Scientist: The surface our binder covers is a mostly helical patch on a putative gamma-glutamylcyclotransferase from Streptomycetaceae, mixing nonpolar and charged side chains.

The target sequence is: MGFRLARDGAPLFVYGTLCFEGVLRAQLGRVPRGEPASVVGWRAASLAQRLYPGLVPAPGAVARGRLLCGLTPGEWCALDEFEGAEYALRDITLVDGRVARTYVWRGGGVLAEEWVAESCAARVLAAYGA

The starting minibinder, 93 residues long, is: MLSAEEEFERRLLRMLSELLRYVEREVEDEELRRVLVRAARSVKVNVVLSLEKAAKKLRRTLERLRDRQDSPAMREVYRRFKEAYEEVFEYLN

Structure prediction before any mutation:
């Protein structure tokens, strides 16, 4: 298993299901401190037959999301396991110039449509609270 | 009304919710209880997002619990996680 221990203090840019507090609580046991953030040159694409998105290169596009701070080594390990082998952790530069890590999509099934969080968020919330 | 897929998901989530409530009532060790509650909730979220990821989480949870069946409560927790794993495995194969 290729766990990557992240550098202490490295922030994580999230754009998909990790934007949901319920997912963060389920995987980490808490909601890390975060703030709105964006990255240019990427888009959060819909993926065929999946409820979750993939971040892929898209010149001129902007991916909106959140920047999560203060993740522990154990929390980075948990997120690597949650995301799995179809994602790779990469450095990116945010619109405001800060460097962050993010999970980019390595798999197939990338659709032209931008990922829409609304129905996924409702289903995740229902599952977490049930 | 509900598709077969939706009915499976709903039943599996109910099973996991019952497991979560059992853990909350019956596991006396506070730290172990917190770990197990988190594991059950993580599986429930994964059931919605990816049954393949749910199966992997269940398998890993069972591996961690294999040698922790030293009380009736923990044997029942193991049995219920195993039941959920078997349901997901059969559905995927």
């Amino acid at each position: 298993m290729g766990f990557r221990l992240a550098r202490d203090g490295a922030p994580l840019f999230v754009y998909g299901t990790l934007c949901f507090e319920g997912v963060l609580r389920a995987q980490l046991g808490r909601v890390p401190r975060g703030e709105p953030a964006s990255v240019v040159g990427w888009r959060a694409a819909s993926l065929a037959q999946r409820l979750y998105p993939g971040l892929v290169p898209a010149p001129g596009a902007v991916a909106r999301g959140r920047l999560l701070c203060g993740l522990t080594p154990g929390e980075w390990c948990a997120l690597d396991e949650f995301e799995g082998a179809e994602y790779a952790l990469r450095d990116i530069t945010l619109v405001d110039g800060r460097v962050a890590r993010t999970y980019v999509w390595r798999g197939g099934g990338v659709l032209a449509e931008e990922w829409v969080a609304e129905s996924c968020a409702a289903r995740v919330l229902a599952a977490y609270g049930a | 009304m509900l598709s077969a897929e939706e009915e499976f998901e709903r039943r599996l989530l109910r099973m996991l919710s019952e497991l979560l409530r059992y853990v909350e009532r019956e596991v006396e060790d506070e730290e172990l209880r917190r770990v197990l509650v988190r594991a059950a909730r993580s599986v429930k979220v994964n059931v919605v997002l990816s049954l393949e990821k749910a199966a992997k989480k269940l398998r890993r949870t069972l591996e961690r619990l294999r040698d922790r069946q030293d009380s009736p409560a923990m044997r029942e927790v193991y049995r219920r996680f195993k039941e959920a794993y078997e349901e997901v495995f059969e559905y995927l194969n």

How do they meet?

Colleague: Binder helix 2 lays Val45 against target Ala26 and Tyr128, and Leu49 against target Thr17, Phe82 and Val124. From helices 1 and 3, binder Glu9 and Arg60 form salt bridges to target Arg123 and Glu81, respectively. All the structures and outcomes we discuss are computed predictions, untested by experiment.

Scientist: After the lysine 56 to arginine substitution, does binding go down or up?

Colleague: It is predicted to go up, so this variant becomes the incumbent, our best design so far. Binder Lys56, in helix 3, has no stable partner, whereas arginine hydrogen-bonds to the backbone of target Glu81 and Phe82. Its broad guanidinium group probably suits those carbonyls. Binder Asn46 also gains a hydrogen bond to target Gln27.

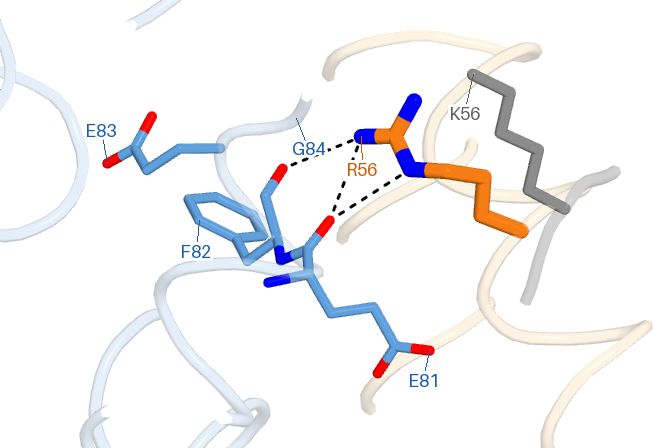
Lysine 56 to arginine, with the old side chain gray, the new one orange, and target Glu81, Phe82, Glu83 and Gly84 blue. Each close-up shows one of several predicted models, with close polar atoms joined by dashes; the text follows the consensus of the predictions, so the two can differ.

Scientist: Assess whether the lysine 44 to alanine variant is likely to gain or lose affinity.

Colleague: Likely to lose a great deal. From helix 2, binder Lys44 hydrogen-bonds to the backbone of target Ala127 and Ala130. Alanine only grazes Ala127 and has no side-chain donor, which plausibly explains the loss.

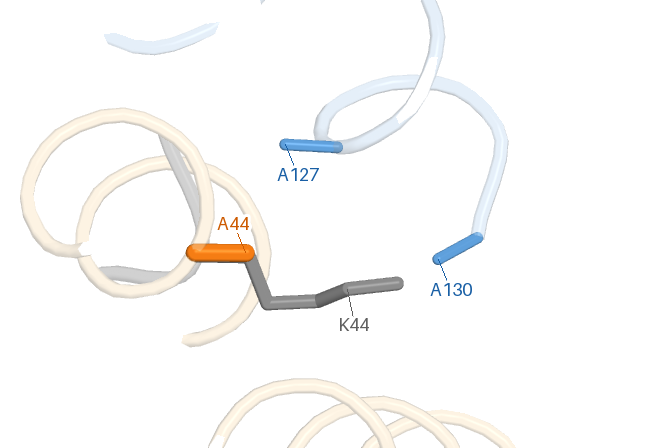
Lysine 44 to alanine, beside target Ala127 and Ala130.

Scientist: What happens when the binder carries arginine 41 to leucine, lysine 44 to leucine, asparagine 46 to glutamine and lysine 53 to tyrosine?

Colleague: Binding probably deteriorates sharply. The original residues, in helices 2 and 3, touch target Tyr128 and Tyr52 and hydrogen-bond to Gln27 and the target backbone. The variant cannot be placed reliably, so its contacts are unknown, and no single substitution can be blamed.

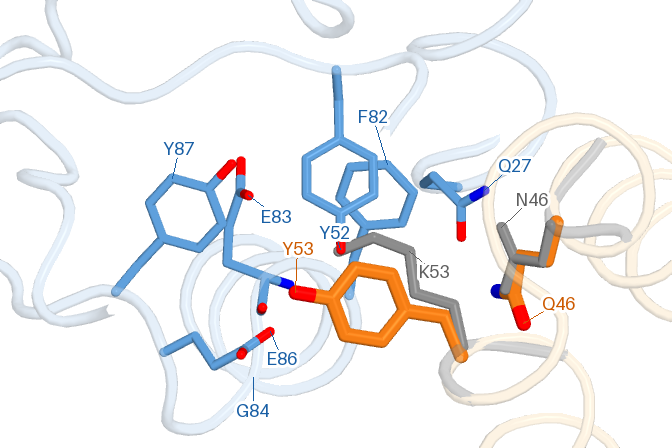
Lysine 53 to tyrosine and asparagine 46 to glutamine, overlaid on the earlier pose near target Gln27, Tyr52 and Phe82.

Scientist: After leucine 49 to phenylalanine, does binding fall or rise?

Colleague: It is predicted to fall steeply. The ring keeps leucine's partners and adds target Val23, Tyr52 and Cys120, but its helix 2 neighbours Val45, Asn46 and Val48 lose contacts with target Tyr128, Gln27 and Ala127, respectively. The extra bulk may unseat the helix.

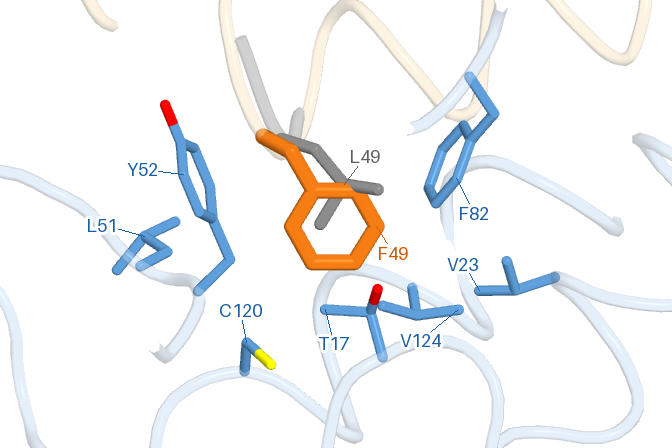
Leucine 49 to phenylalanine, among target Thr17, Val23, Tyr52, Phe82, Cys120 and Val124.

Scientist: Is affinity likely to be gained or lost with glutamate 9 to serine, leucine 13 to valine, leucine 49 to glutamine and arginine 60 to glutamine?

Colleague: Likely lost, by a wide margin. The variant removes the charges that pair with target Arg123 and Glu81, and makes binder position 49 polar where it faces nonpolar surface. Either could hurt, but the effects are entangled and no dependable pose emerges.

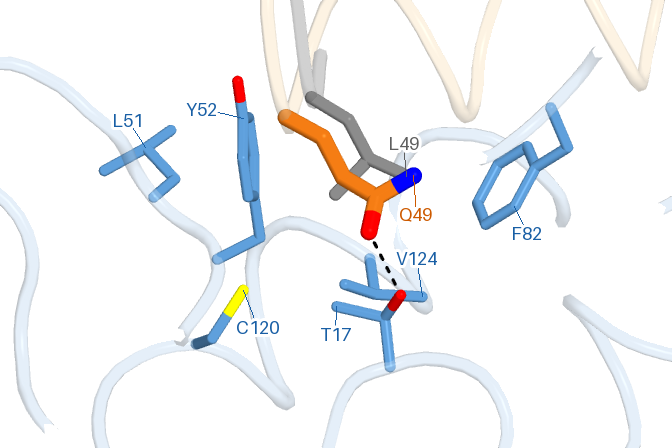
Leucine 49 to glutamine, with target Thr17, Phe82 and Val124.

Scientist: What happens with phenylalanine 8 to leucine, alanine 40 to valine, valine 45 to isoleucine and lysine 53 to arginine?

Colleague: Binding probably improves, and all four join Arg56 in the incumbent. The larger binder Ile45 keeps target Tyr128 and exchanges Ala26 for Val23 and Val124, good nonpolar partners. Binder Arg53 forms a salt bridge with target Glu83, where lysine bonds to the backbone. Binder positions 8 and 40 make no lasting target contact before or after. This variant alone cannot apportion the credit.

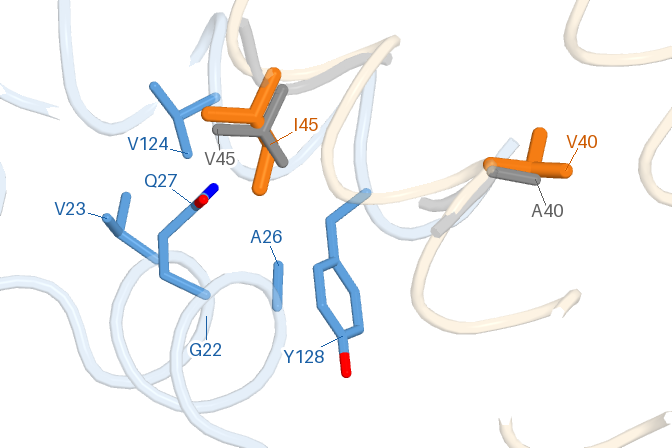
Valine 45 to isoleucine and alanine 40 to valine, with target Val23, Ala26, Val124 and Tyr128.

Scientist: After arginine 56 to tyrosine, which way does binding go?

Colleague: Far down, in the prediction. Tyrosine rests against target Glu81 but loses arginine's hydrogen bonds to the Glu81 and Phe82 backbone. Packing seems a poor replacement for well-placed donors here.

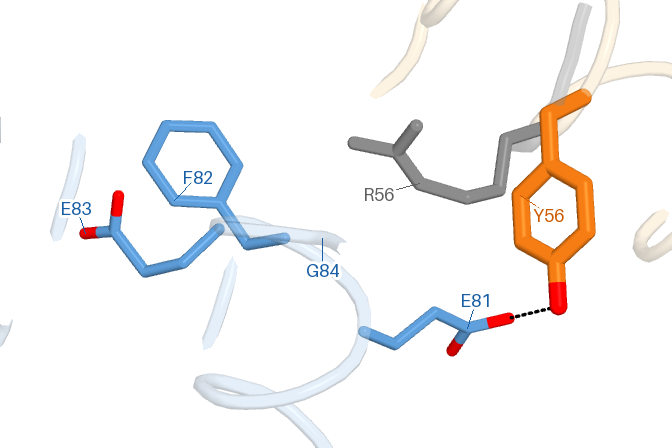
Arginine 56 to tyrosine, beside target Glu81 and Phe82.

Scientist: Assess the affinity of the serine 42 to histidine variant.

Colleague: It is likely much lower. Binder Ser42, in helix 2, sits against target Ala26 and hydrogen-bonds to Gln27. A ring may not fit there, though the variant gives no trustworthy pose to confirm that.

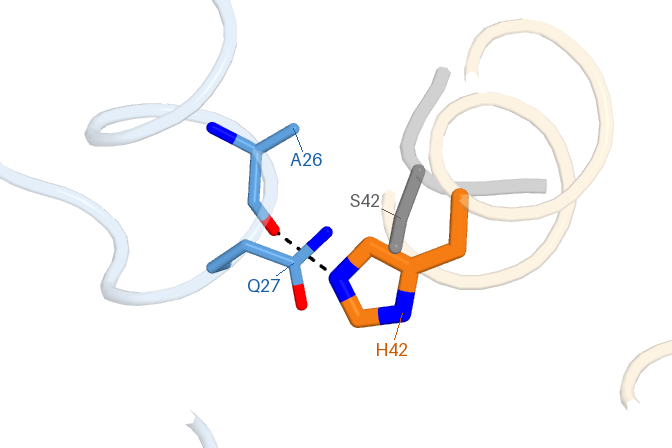
Serine 42 to histidine, near target Ala26 and Gln27.

Scientist: What happens when the binder carries aspartate 70 to glycine?

Colleague: Binding probably stays level, so the incumbent stands. This binder loop position has no persistent contact with the target in either form.

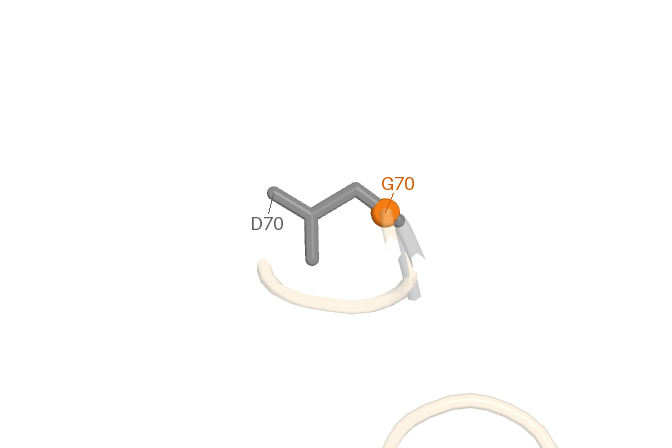
Aspartate 70 to glycine, with no target residue close enough to draw.

Scientist: After glutamate 9 to arginine, arginine 41 to lysine, arginine 60 to glutamate and arginine 64 to isoleucine, does binding go down or up?

Colleague: It is predicted to go down heavily. Binder positions 9 and 60 now carry the same charges as their former partners, target Arg123 and Glu81. Repulsion is plausible, but binder Arg41's hold on target Tyr128 may also suffer, and the new placement is too uncertain to tell.

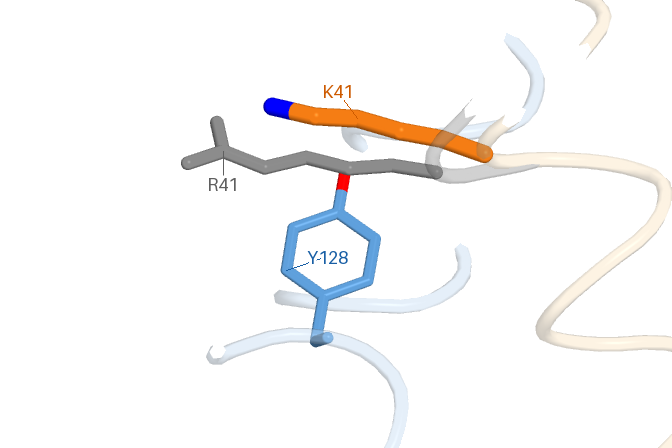
Arginine 41 to lysine, near target Tyr128.

Scientist: Is alanine 84 to valine likely to gain or lose affinity?

Colleague: Likely neither, and it is not kept. In binder helix 4, neither side chain steadily engages the target.

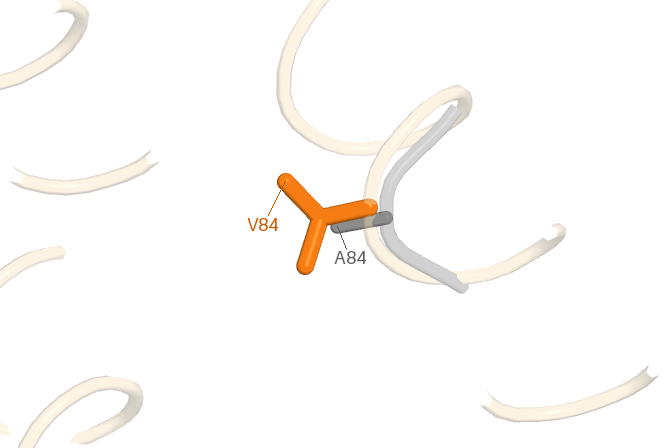
Alanine 84 to valine, with no target residue within drawing range.

Scientist: What becomes of binding with glutamate 9 to threonine, arginine 38 to asparagine, arginine 53 to glutamate and arginine 56 to lysine?

Colleague: It probably deteriorates greatly. The original side chains supply salt bridges to target Arg123 and Glu83 and backbone hydrogen bonds to Leu28, Glu81 and Phe82. Binder Glu53 might repel target Glu83, but with several substitutions and no credible pose, that remains conjecture.

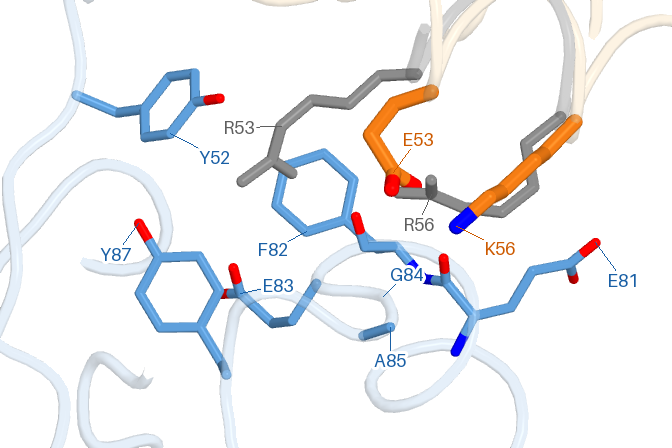
Arginine 53 to glutamate and arginine 56 to lysine, overlaid on the earlier pose near target Tyr52, Glu81, Phe82 and Glu83.

Scientist: After lysine 57 to valine, does binding change?

Colleague: Yes, it is predicted to drop sharply. Binder Lys57, in helix 3, only brushes target Gln27. Valine loses that touch, and binder Ser42 stops packing against target Ala26. These small changes do not explain so large a loss.

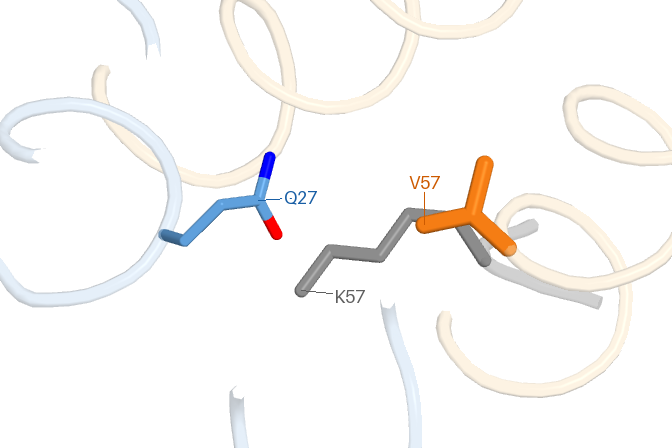
Lysine 57 to valine, near target Gln27.

Scientist: Assess whether leucine 20 to lysine gains or loses affinity.

Colleague: Affinity probably holds, leaving the incumbent unchanged. From binder helix 1, leucine skims target Ala130, and lysine skims Gly129 and Ala130. Such glancing contact apparently contributes little.

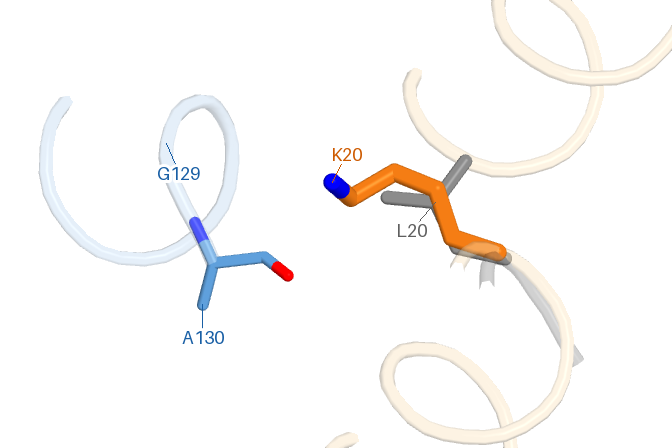
Leucine 20 to lysine, near target Gly129 and Ala130.

Scientist: What happens with threonine 61 to valine?

Colleague: Binding probably stays about the same, and threonine remains. Although binder helix 3 meets the target, this position makes no sustained contact with either side chain.

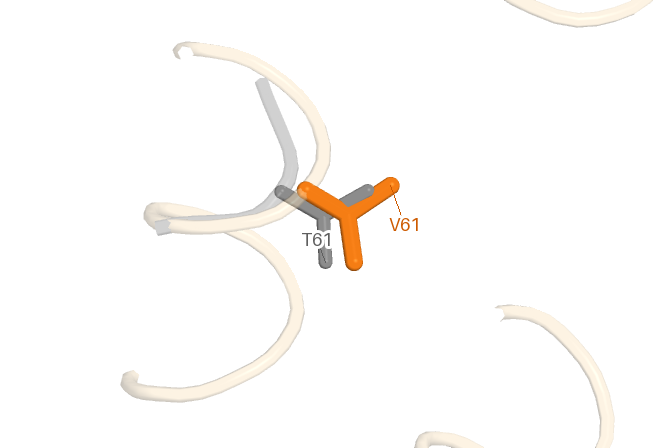
Threonine 61 to valine, with no target residue near enough to show.

Scientist: After returning arginine 53 to lysine, does binding fall or rise?

Colleague: It is predicted to fall. Lysine still touches target Tyr52 and bonds to the Phe82 backbone, but a backbone hydrogen bond replaces the Glu83 salt bridge. This isolates one of the four substitutions adopted together: binder Arg53 helps in the incumbent, probably through that charge pairing.

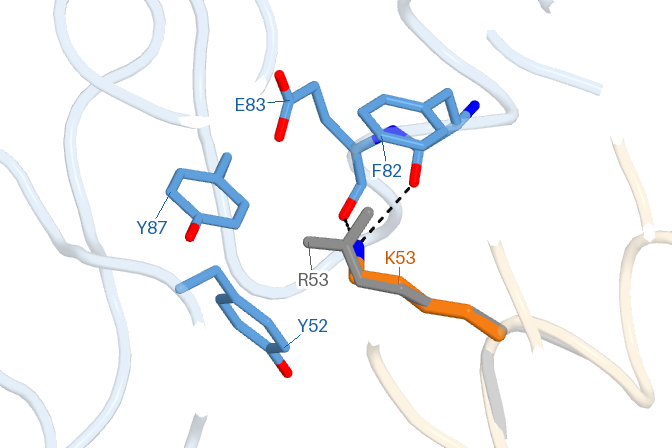
Arginine 53 to lysine, with target Tyr52, Phe82, Glu83 and Tyr87.

Scientist: Is arginine 60 to valine likely to gain or lose affinity?

Colleague: Likely neither, so arginine stays. Valine keeps contact with target Glu81 without the salt bridge. That pair may be worth little, as often happens when water competes for both charges.

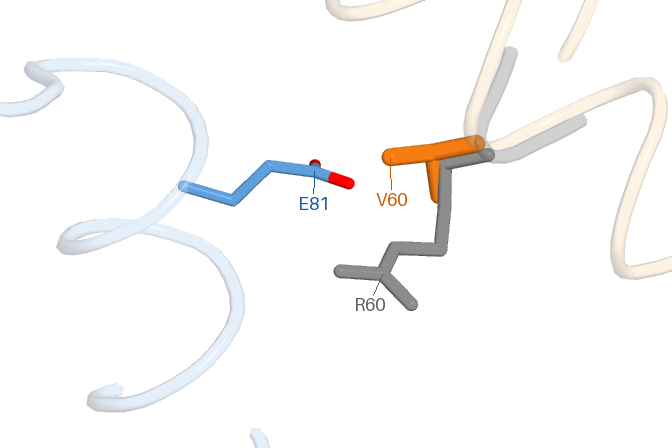
Arginine 60 to valine, beside target Glu81.

Scientist: What happens when the binder carries arginine 38 to glutamine?

Colleague: Binding probably stays level, and the incumbent holds. Binder Arg38, in helix 2, lies against target Ala26 and Gly29 and hydrogen-bonds to the Leu28 backbone. Glutamine touches Ala26 and bonds to its backbone instead, apparently a fair exchange.

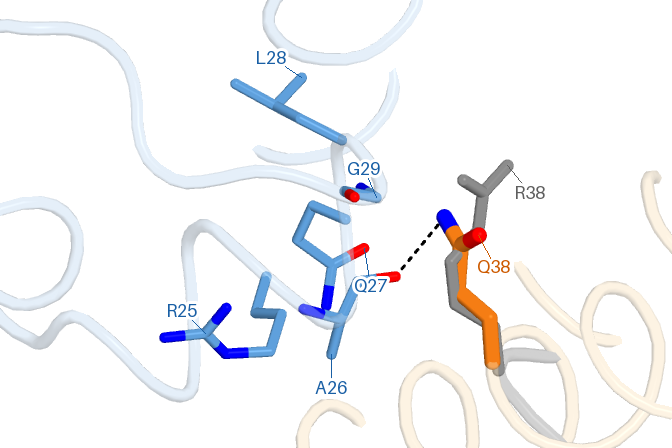
Arginine 38 to glutamine, with target Ala26, Leu28 and Gly29.

Scientist: After lysine 57 to leucine, does binding go down or up?

Colleague: It is predicted to go a long way down. The faint contact with target Gln27 disappears. Binder Ser50 gains target Tyr52, but binder Ile45 and Leu49 lose target Val124 and Tyr52, and binder Arg56 loses its bond to target Glu81. Leucine suits helices, so valine's poor helix propensity cannot explain both results. Lysine's charge or polarity may help indirectly.

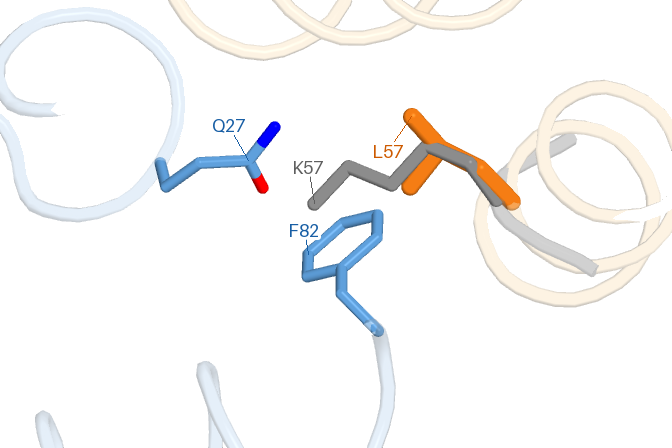
Lysine 57 to leucine, near target Gln27 and Phe82.

Scientist: Which design is best overall?

Colleague: The incumbent carrying lysine 56 to arginine, phenylalanine 8 to leucine, alanine 40 to valine, valine 45 to isoleucine and lysine 53 to arginine. It is predicted to bind far better than the start, with a confidently modelled interface.

Its sequence is: MLSAEEELERRLLRMLSELLRYVEREVEDEELRRVLVRAVRSVKINVVLSLERAARKLRRTLERLRDRQDSPAMREVYRRFKEAYEEVFEYLN

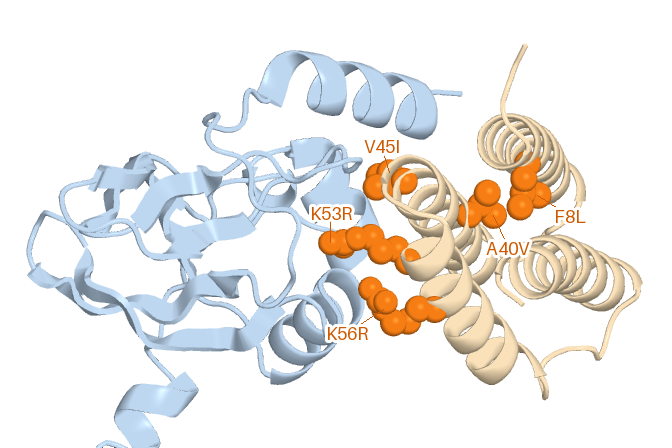
The final complex, with the target pale blue, the binder pale orange and side chains that differ from the start as orange spheres.

Scientist: What does this target want from a binder?

Colleague: The predictions favor an aliphatic centre on binder helix 2: Ile45 against target Val23, Val124 and Tyr128, and Leu49 against target Thr17, Tyr52 and Phe82, although isoleucine's own benefit is never isolated. Around it they favor a small, polar binder Ser42 beside target Gln27, and long, positive hydrogen-bond donors. Binder Lys44 reaches the backbone of target Ala127 and Ala130, binder Arg56 reaches that of target Glu81 and Phe82, and binder Arg53 pairs with target Glu83.

On the binder, they disfavor the rings tried at 42, 49 and 56, truncation at 44, and nonpolar replacements for Lys57, despite its slight contact. Charge reversals opposite the target's charges look risky, though they appear only in combinations. Binder positions 20, 38, 60, 61, 70 and 84 tolerate the single substitutions tried, so the predictions leave the most freedom there.